Editing a minibinder against phosphoribosyl-ATP pyrophosphatase

The binder covers a helical surface of bacterial phosphoribosyl-ATP pyrophosphatase, where glutamates and a lysine lie alongside a glycine, isoleucines and a valine. It is an 81-residue minibinder that meets this surface with its second and third helices and the loop between them. All structures and effects on binding described here come from computational prediction, with none measured in a laboratory.

Target sequence: MTLLHDLEQTILSRKGTDPDTSWTAKLLSKGPEKCAEKFGEEAIEAIIEAVKDDKAKLASEGADVLYHFLVMLAARDVALDDVLTVLAERQGLSGLAEKAARPKG

Starting binder: SEEEEELEAMIDRDFGGELSSVENMIVRLLRRFLRRIKELPPQYKPLLIKILRAFVRFAARIVAAAKARRRALGIPASQAQ

The two are predicted to dock like this:
């Protein structure tokens, strides 16, 4: 399992739990439109940091983008592996979904 | 600046009238992006303004098409996604 799969599992474990126990639970409880809006906000911040060429801040916003992307997917029951399958088909790499499903070690 | 005022006027003009909840969210994001650009030092503004203008033009085409479909189907914006 990759780090992004571990993050996805954490997000999924908080879906439907008490909104006051975690930011993820609260965000998911607000619904998929709010999850999508938060992803959009972080994407805007990442664009700004990329133009500024602030590498540390871009890495930080990149992490926020990836997290909110996974939350947005989870709000609509789209798995990370669904996205990876599409990417593999575009690159001719049918094995990406298999790698994501087989933890290393 | 004149370009920032132009973008604000474009958003006000192209997204006027009744919008769906998703369309209103898109407009909020565009206005947030413009607000953030206005807060930045001048050296970063030209490229970000270019990027935002492209987003505004693209979003305006999508919203115009959605409005046309709603009119053709006789449904109000409040019931569309």
């Amino acid at each position: 399992m990759t780090l992004l799969h571990d993050l996805e599992q954490t997000i999924l474990s908080r879906k439907g739990t008490d909104p006051d126990t975690s930011w993820t639970a609260k965000l998911l409880s607000k619904g998929p439109e709010k999850c999508a809006e938060k992803f959009g906000e972080e994407a805007i911040e990442a664009i700004i940091e990329a133009v500024k060429d602030d590498k540390a801040k871009l890495a930080s916003e990149g992490a926020d983008v990836l997290y909110h992307f996974l939350v947005m997917l989870a709000a609509r029951d789209v798995a990370l592996d669904d996205v990876l399958t599409v990417l593999a088909e575009r690159q001719g790499l049918s094995g990406l979904a298999e790698k994501a499903a087989r933890p290393k070690g | 600046s004149e370009e920032e005022e132009e973008l604000e006027a474009m958003i006000d003009r192209d997204f006027g009238g009744e919008l769906s909840s998703v369309e209103n969210m898109i407009v909020r994001l565009l206005r947030r992006f413009l607000r953030r650009i206005k807060e930045l030092p001048p050296q970063y503004k030209p490229l970000l303004i270019k990027i935002l203008r492209a987003f505004v033009r693209f979003a305006a085409r999508i919203v115009a098409a959605a409005k046309a479909r709603r009119r053709a189907l006789g449904i109000p914006a409040s019931q569309a996604q």

Each variant is built from and compared with the template, meaning the best design so far. Edits always refer to binder residues.

Q: How do M25R and L29E, both in helix 2, affect the starting design?

A: The variant ranks far worse. In the template, Met25 rests against target Glu37, and Leu29 against target Gly40, Glu41 and Ile44. The edited binder cannot be placed reliably. A new carboxylate beside the target's glutamates is a plausible cause, though neither edit is tested alone.

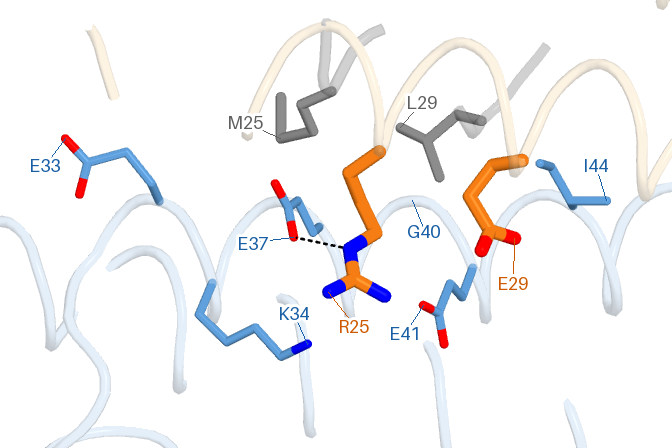
L29E and M25R near target Glu37, Gly40, Glu41 and Ile44, with old side chains gray, new ones orange and target residues blue. Each close-up shows one of several predicted models, with close polar atoms joined by dashes; the description keeps to bonds found in a majority of the models.

Q: What follows from L40Q in the loop and A59Q in helix 3?

A: This pair is predicted to bind more tightly and becomes the template. Gln40 keeps the leucine's contact with target Ile48 and adds a hydrogen bond to target Lys52, while binder Tyr44 gains contact with target Val51. Position 59 has no steady contact before or after, so the loop amide is the likelier, though unproven, contributor.

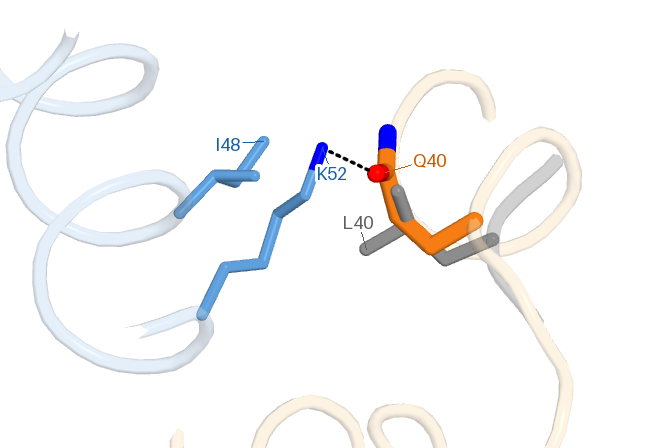
L40Q beside target Ile48 and Lys52.

Q: How does helix 2 respond to L29F with F33A?

A: The calculation strongly disfavors them. Binder Leu29 and Phe33 both lie against target Ile44, with Phe33 also covering target Ile48, and the variant has no dependable binding arrangement. A ring at 29 may crowd the target helix, while alanine at 33 may leave a gap.

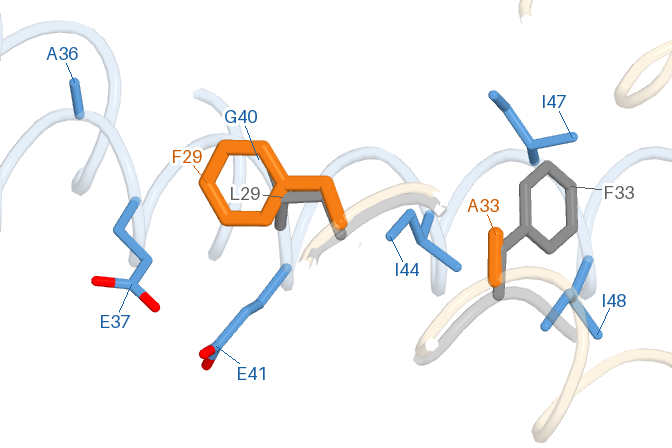
L29F and F33A with target Gly40, Ile44 and Ile48.

Q: What about L29H in helix 2 and L47I in helix 3?

A: They are expected to reduce affinity greatly. His29 stays against target Gly40 and Ile44 but trades target Glu41 for Glu37, hydrogen-bonding to its backbone. Binder Ile47 touches target Val51 as the leucine does. The new bond may not repay the cost of burying a polar ring.

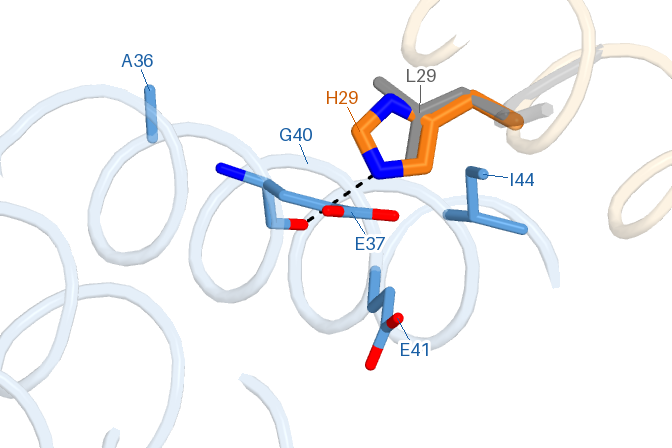
L29H among target Glu37, Gly40, Glu41 and Ile44.

Q: Where does a variant with L29K and F33M rank?

A: It ranks far lower. The template's packing around target Gly40, Ile44 and Ile48 gives way to an uncertain placement. Burying lysine's charge is probably costly, although losing the phenylalanine ring may also matter.

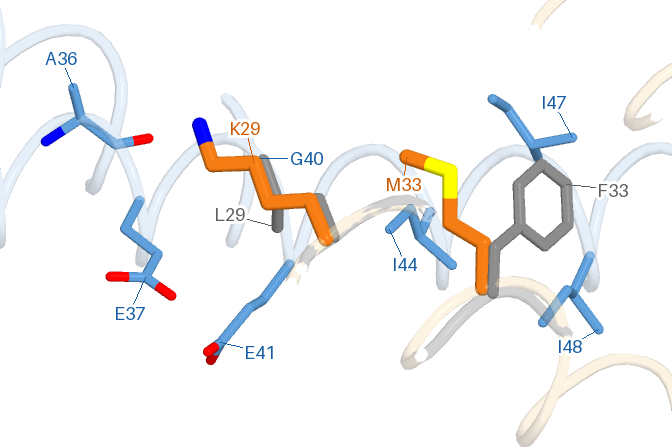
L29K and F33M overlaid on the template's pose, near target Gly40, Ile44 and Ile48.

Q: What does R32F in helix 2 do alone?

A: It is expected to enhance affinity and is carried forward. Arg32 lies against target Glu41, whereas Phe32 also reaches target Ile44 and, in this prediction, Glu45. Binder Arg36 gains packing against target Glu45 too. The ring probably extends the nonpolar cover over the isoleucine and the glutamates' carbon stems.

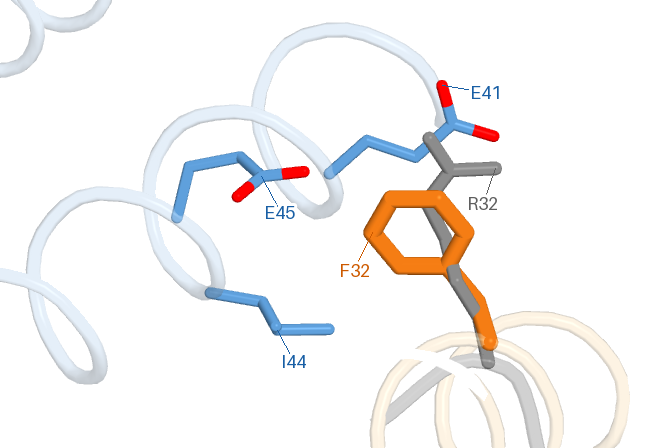
R32F beside target Glu41, Ile44 and Glu45.

Q: How do L47E and F58R in helix 3 fare?

A: The variant ranks higher and becomes the template. Glu47 retains the leucine's contact with target Val51, position 58 has no steady contact either way, and binder Tyr44 loses its contact with Val51. These contacts do not explain the gain.

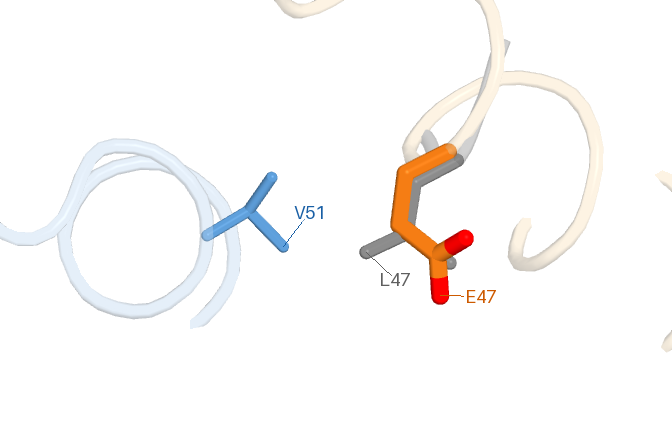
L47E beside target Val51.

Q: What happens with N24R and F32Y in helix 2?

A: The ranking is about the same, so the template stays. Tyr32 keeps the ring against target Glu41 and Ile44, and also touches and hydrogen-bonds to target Glu45. Neither residue at 24 engages the target steadily. Either ring seems to serve at 32, with no evident benefit from the hydroxyl.

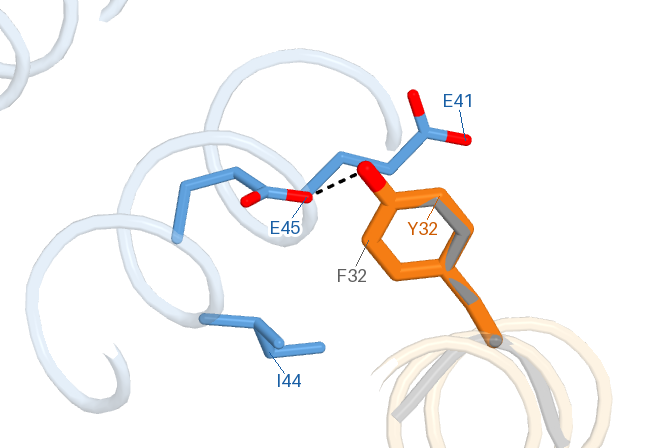
F32Y with target Glu41, Ile44 and Glu45.

Q: What is the effect of M25K with L29Q?

A: The variant is predicted to bind much more weakly. Met25 sits on target Ala36 and Glu37, but Lys25 shifts to target Glu33. Gln29 still meets target Gly40 and Ile44, while backbone hydrogen bonds replace its packing with target Glu37 and Glu41. Binder Ile51 gains contact with target Ile47. The new contacts apparently cannot make up for the lost nonpolar fit.

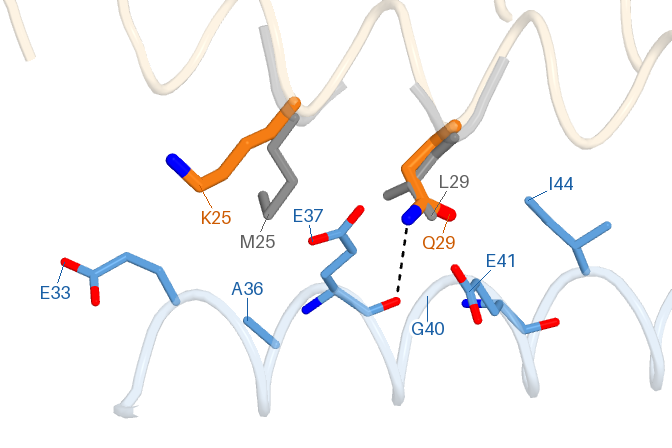
L29Q and M25K near target Glu33, Glu37, Gly40 and Glu41.

Q: How does L48Q in helix 3 fare by itself?

A: It is strongly disfavored by the calculation. Binder Leu48 nestles against target Ile48 and Val51, and with glutamine no trustworthy complex emerges. The side chains are similar in size, which points to polarity as the problem in this greasy spot.

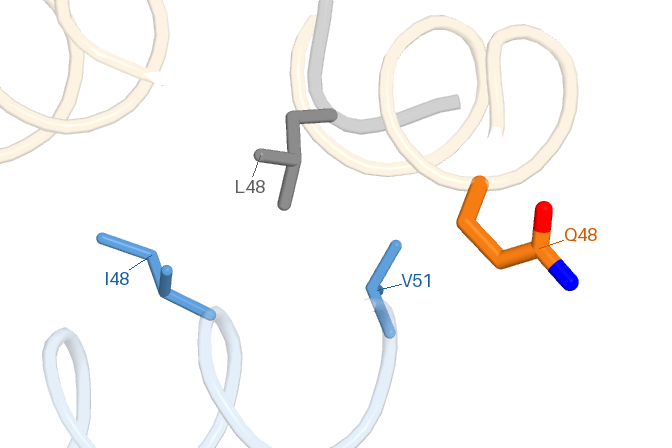
L48Q overlaid on the template's pose, beside target Ile48 and Val51.

Q: What do Y44D and I62R do in helix 3?

A: Together they rank far worse. Asp44 touches target Lys52 as the tyrosine does, and position 62 has no lasting contact in either design. The contacts leave the drop unexplained, but placing opposite charges together clearly does not guarantee a better prediction.

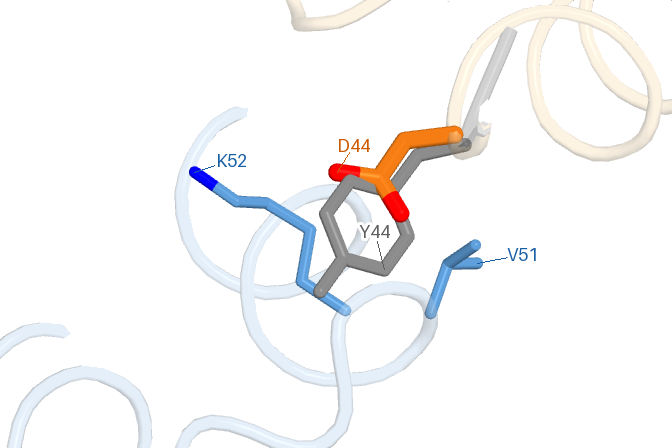
Y44D near target Val51 and Lys52.

Q: How does F32M with Y44H compare with the template?

A: It ranks lower. Met32 keeps the ring's contacts with target Glu41 and Ile44 and adds target Glu45, while His44 remains on target Lys52. The larger rings may fit better, but the contacts offer no clear cause.

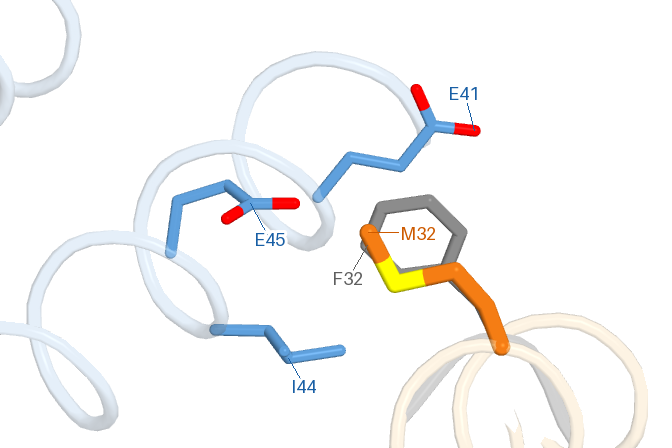
F32M beside target Glu41, Ile44 and Glu45.

Q: What comes of F33Y and R36N in helix 2?

A: Much weaker binding is predicted. Tyr33 preserves the contacts with target Ile44 and Ile48. The short, neutral Asn36 still touches target Ile48 but loses arginine's packing and salt bridge with target Glu45, which probably contributes to the drop.

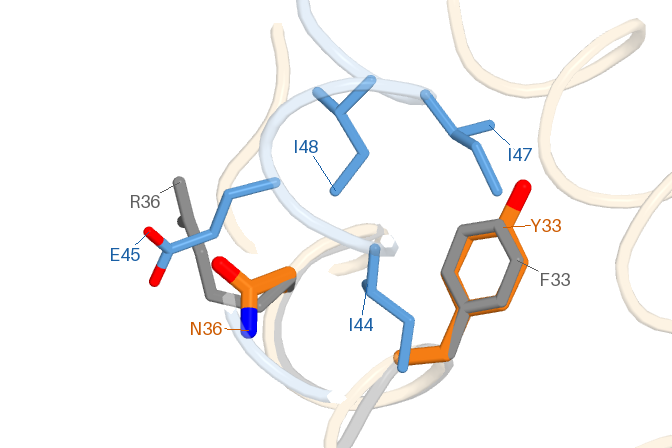
F33Y and R36N with target Ile44, Glu45 and Ile48.

Q: And if F33Y is paired with E47P?

A: The variant ranks far lower. Here Tyr33 keeps target Ile44 but loses target Ile48, while Pro47 maintains contact with target Val51. Proline may distort helix 3, and the tyrosine hydroxyl may sit poorly among isoleucines. The two effects cannot be separated.

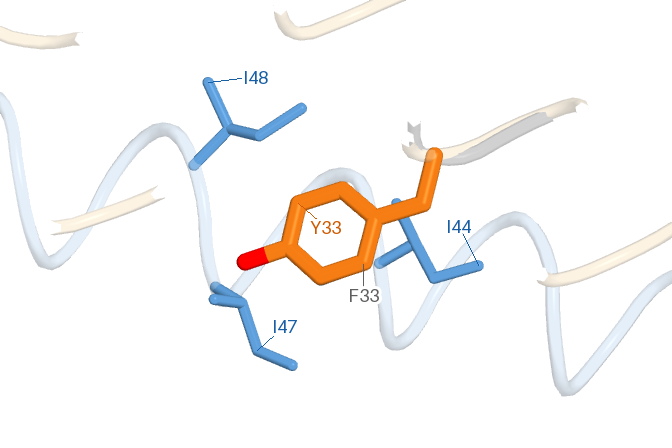
F33Y near target Ile44, Ile47 and Ile48.

Q: What does R36Y do on its own?

A: This edit is expected to reduce affinity sharply. Tyrosine lies against target Glu45 and Ile48 as arginine does, but cannot form the salt bridge to Glu45. With the packing partners unchanged, the missing positive charge is the likely reason.

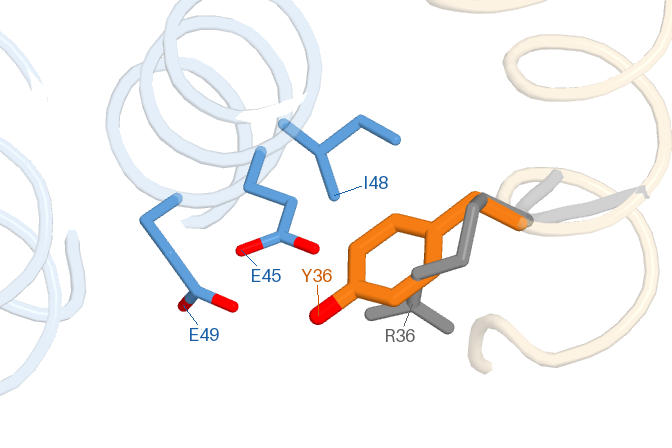
R36Y beside target Glu45, Ile48 and Glu49.

Q: How do Y44R and I51L in helix 3 rank?

A: They rank far worse. Arg44 stays against target Lys52 and adds a hydrogen bond to the backbone of target Val51, while binder Gln40 loses contact with target Ile48. Position 51 only grazes target Ile47 and Val51 in both designs. A disturbed loop or the loss of the tyrosine ring could be responsible.

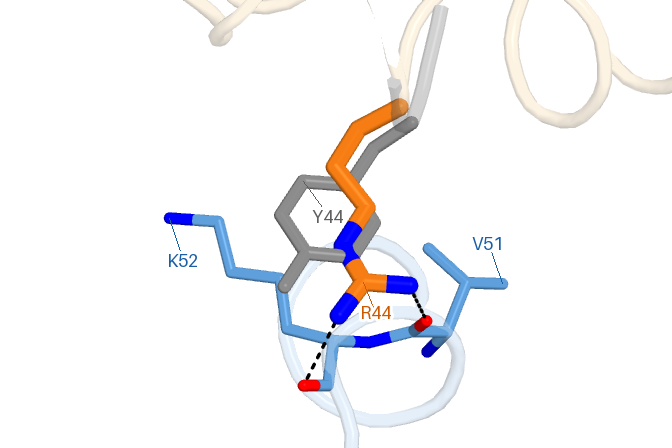
Y44R with target Val51 and Lys52.

Q: What results from combining F32I and R36M?

A: The calculation disfavors this variant heavily. Ile32 keeps target Glu41 but no longer reaches target Ile44. Met36 retains packing with target Glu45 and Ile48 without the salt bridge, and binder Arg28 comes close to the like-charged target Lys34. Each change may contribute.

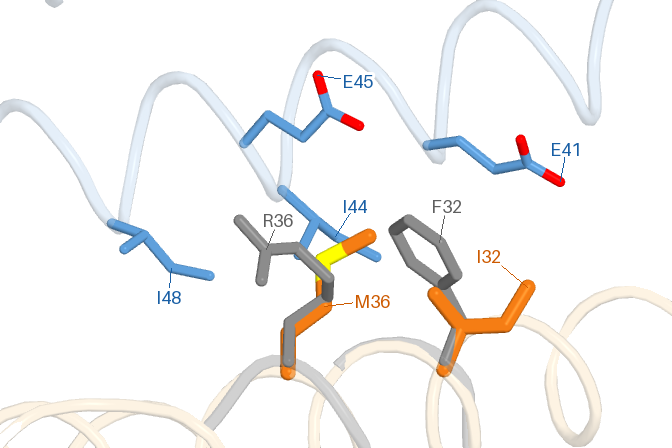
R36M and F32I near target Glu41, Ile44, Glu45 and Ile48.

Q: How do R28H and F33K in helix 2 fare?

A: They rank far lower. The template has a salt bridge from Arg28 to target Glu37 and holds Phe33 against target Ile44 and Ile48, whereas the variant finds no convincing position. Removing an ion pair while putting a charge on nonpolar surface plausibly accounts for this.

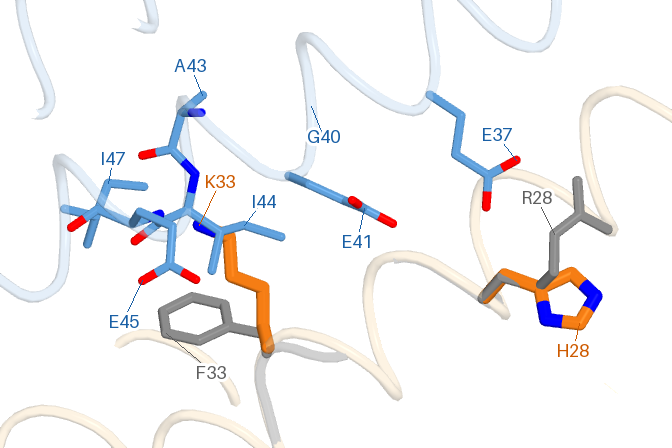
F33K and R28H overlaid on the template's pose, near target Glu37, Ile44 and Ile47.

Q: What if R28H comes with F32N?

A: The variant is predicted to bind far more weakly. His28 touches and hydrogen-bonds to target Glu37 in place of the salt bridge, and Asn32 only brushes target Glu41 and Ile44. Binder Leu29, Phe33 and Arg36 lose packing with target Glu37, Ile48 and Glu45 respectively, suggesting that helix 2 sits more loosely.

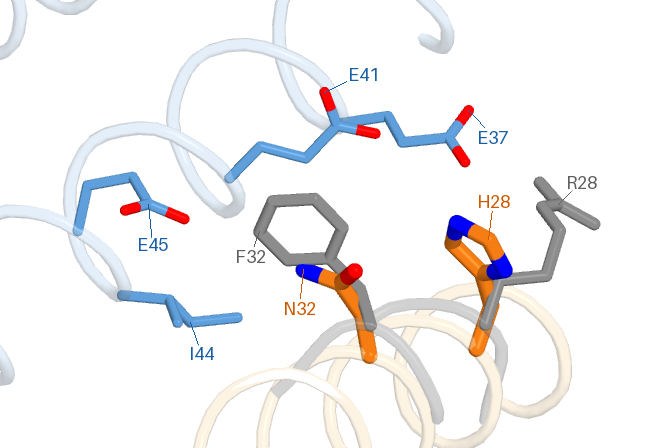
F32N and R28H beside target Glu37, Glu41, Ile44 and Glu45.

The best design overall carries R32F, L40Q, L47E, F58R and A59Q. It ranks far better than the start, and its interface is predicted with confidence.

Final binder: SEEEEELEAMIDRDFGGELSSVENMIVRLLRFFLRRIKEQPPQYKPELIKILRAFVRRQARIVAAAKARRRALGIPASQAQ

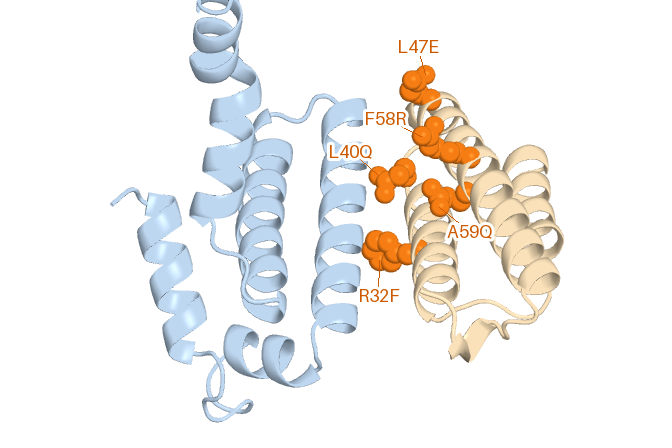
The final complex, with the target pale blue, the binder pale orange and side chains that differ from the start as orange spheres.

Against this target, the predictions favor a nonpolar center. Binder Leu29 lies over target Gly40 and Ile44, Phe33 over target Ile44 and Ile48, and Leu48 over target Ile48 and Val51. An aromatic ring at binder position 32, phenylalanine or apparently tyrosine, extends this patch. Binder Met25 on target Ala36 and Glu37, and the untested Phe55 on target Ile47, complete it.

Around that center, the predictions favor binder Arg36 paired with target Glu45. Edits made in pairs give more tentative support to binder Arg28 with target Glu37, and to binder Gln40 and Tyr44 against target Lys52, while binder position 47 accepts glutamate. The predictions argue against polar or charged residues at binder positions 29, 33 and 48, against giving up the salt bridges or the rings at 32 and 44, and probably against proline in helix 3. The evidence is firmest at positions 32, 36 and 48, where single edits isolate the effect.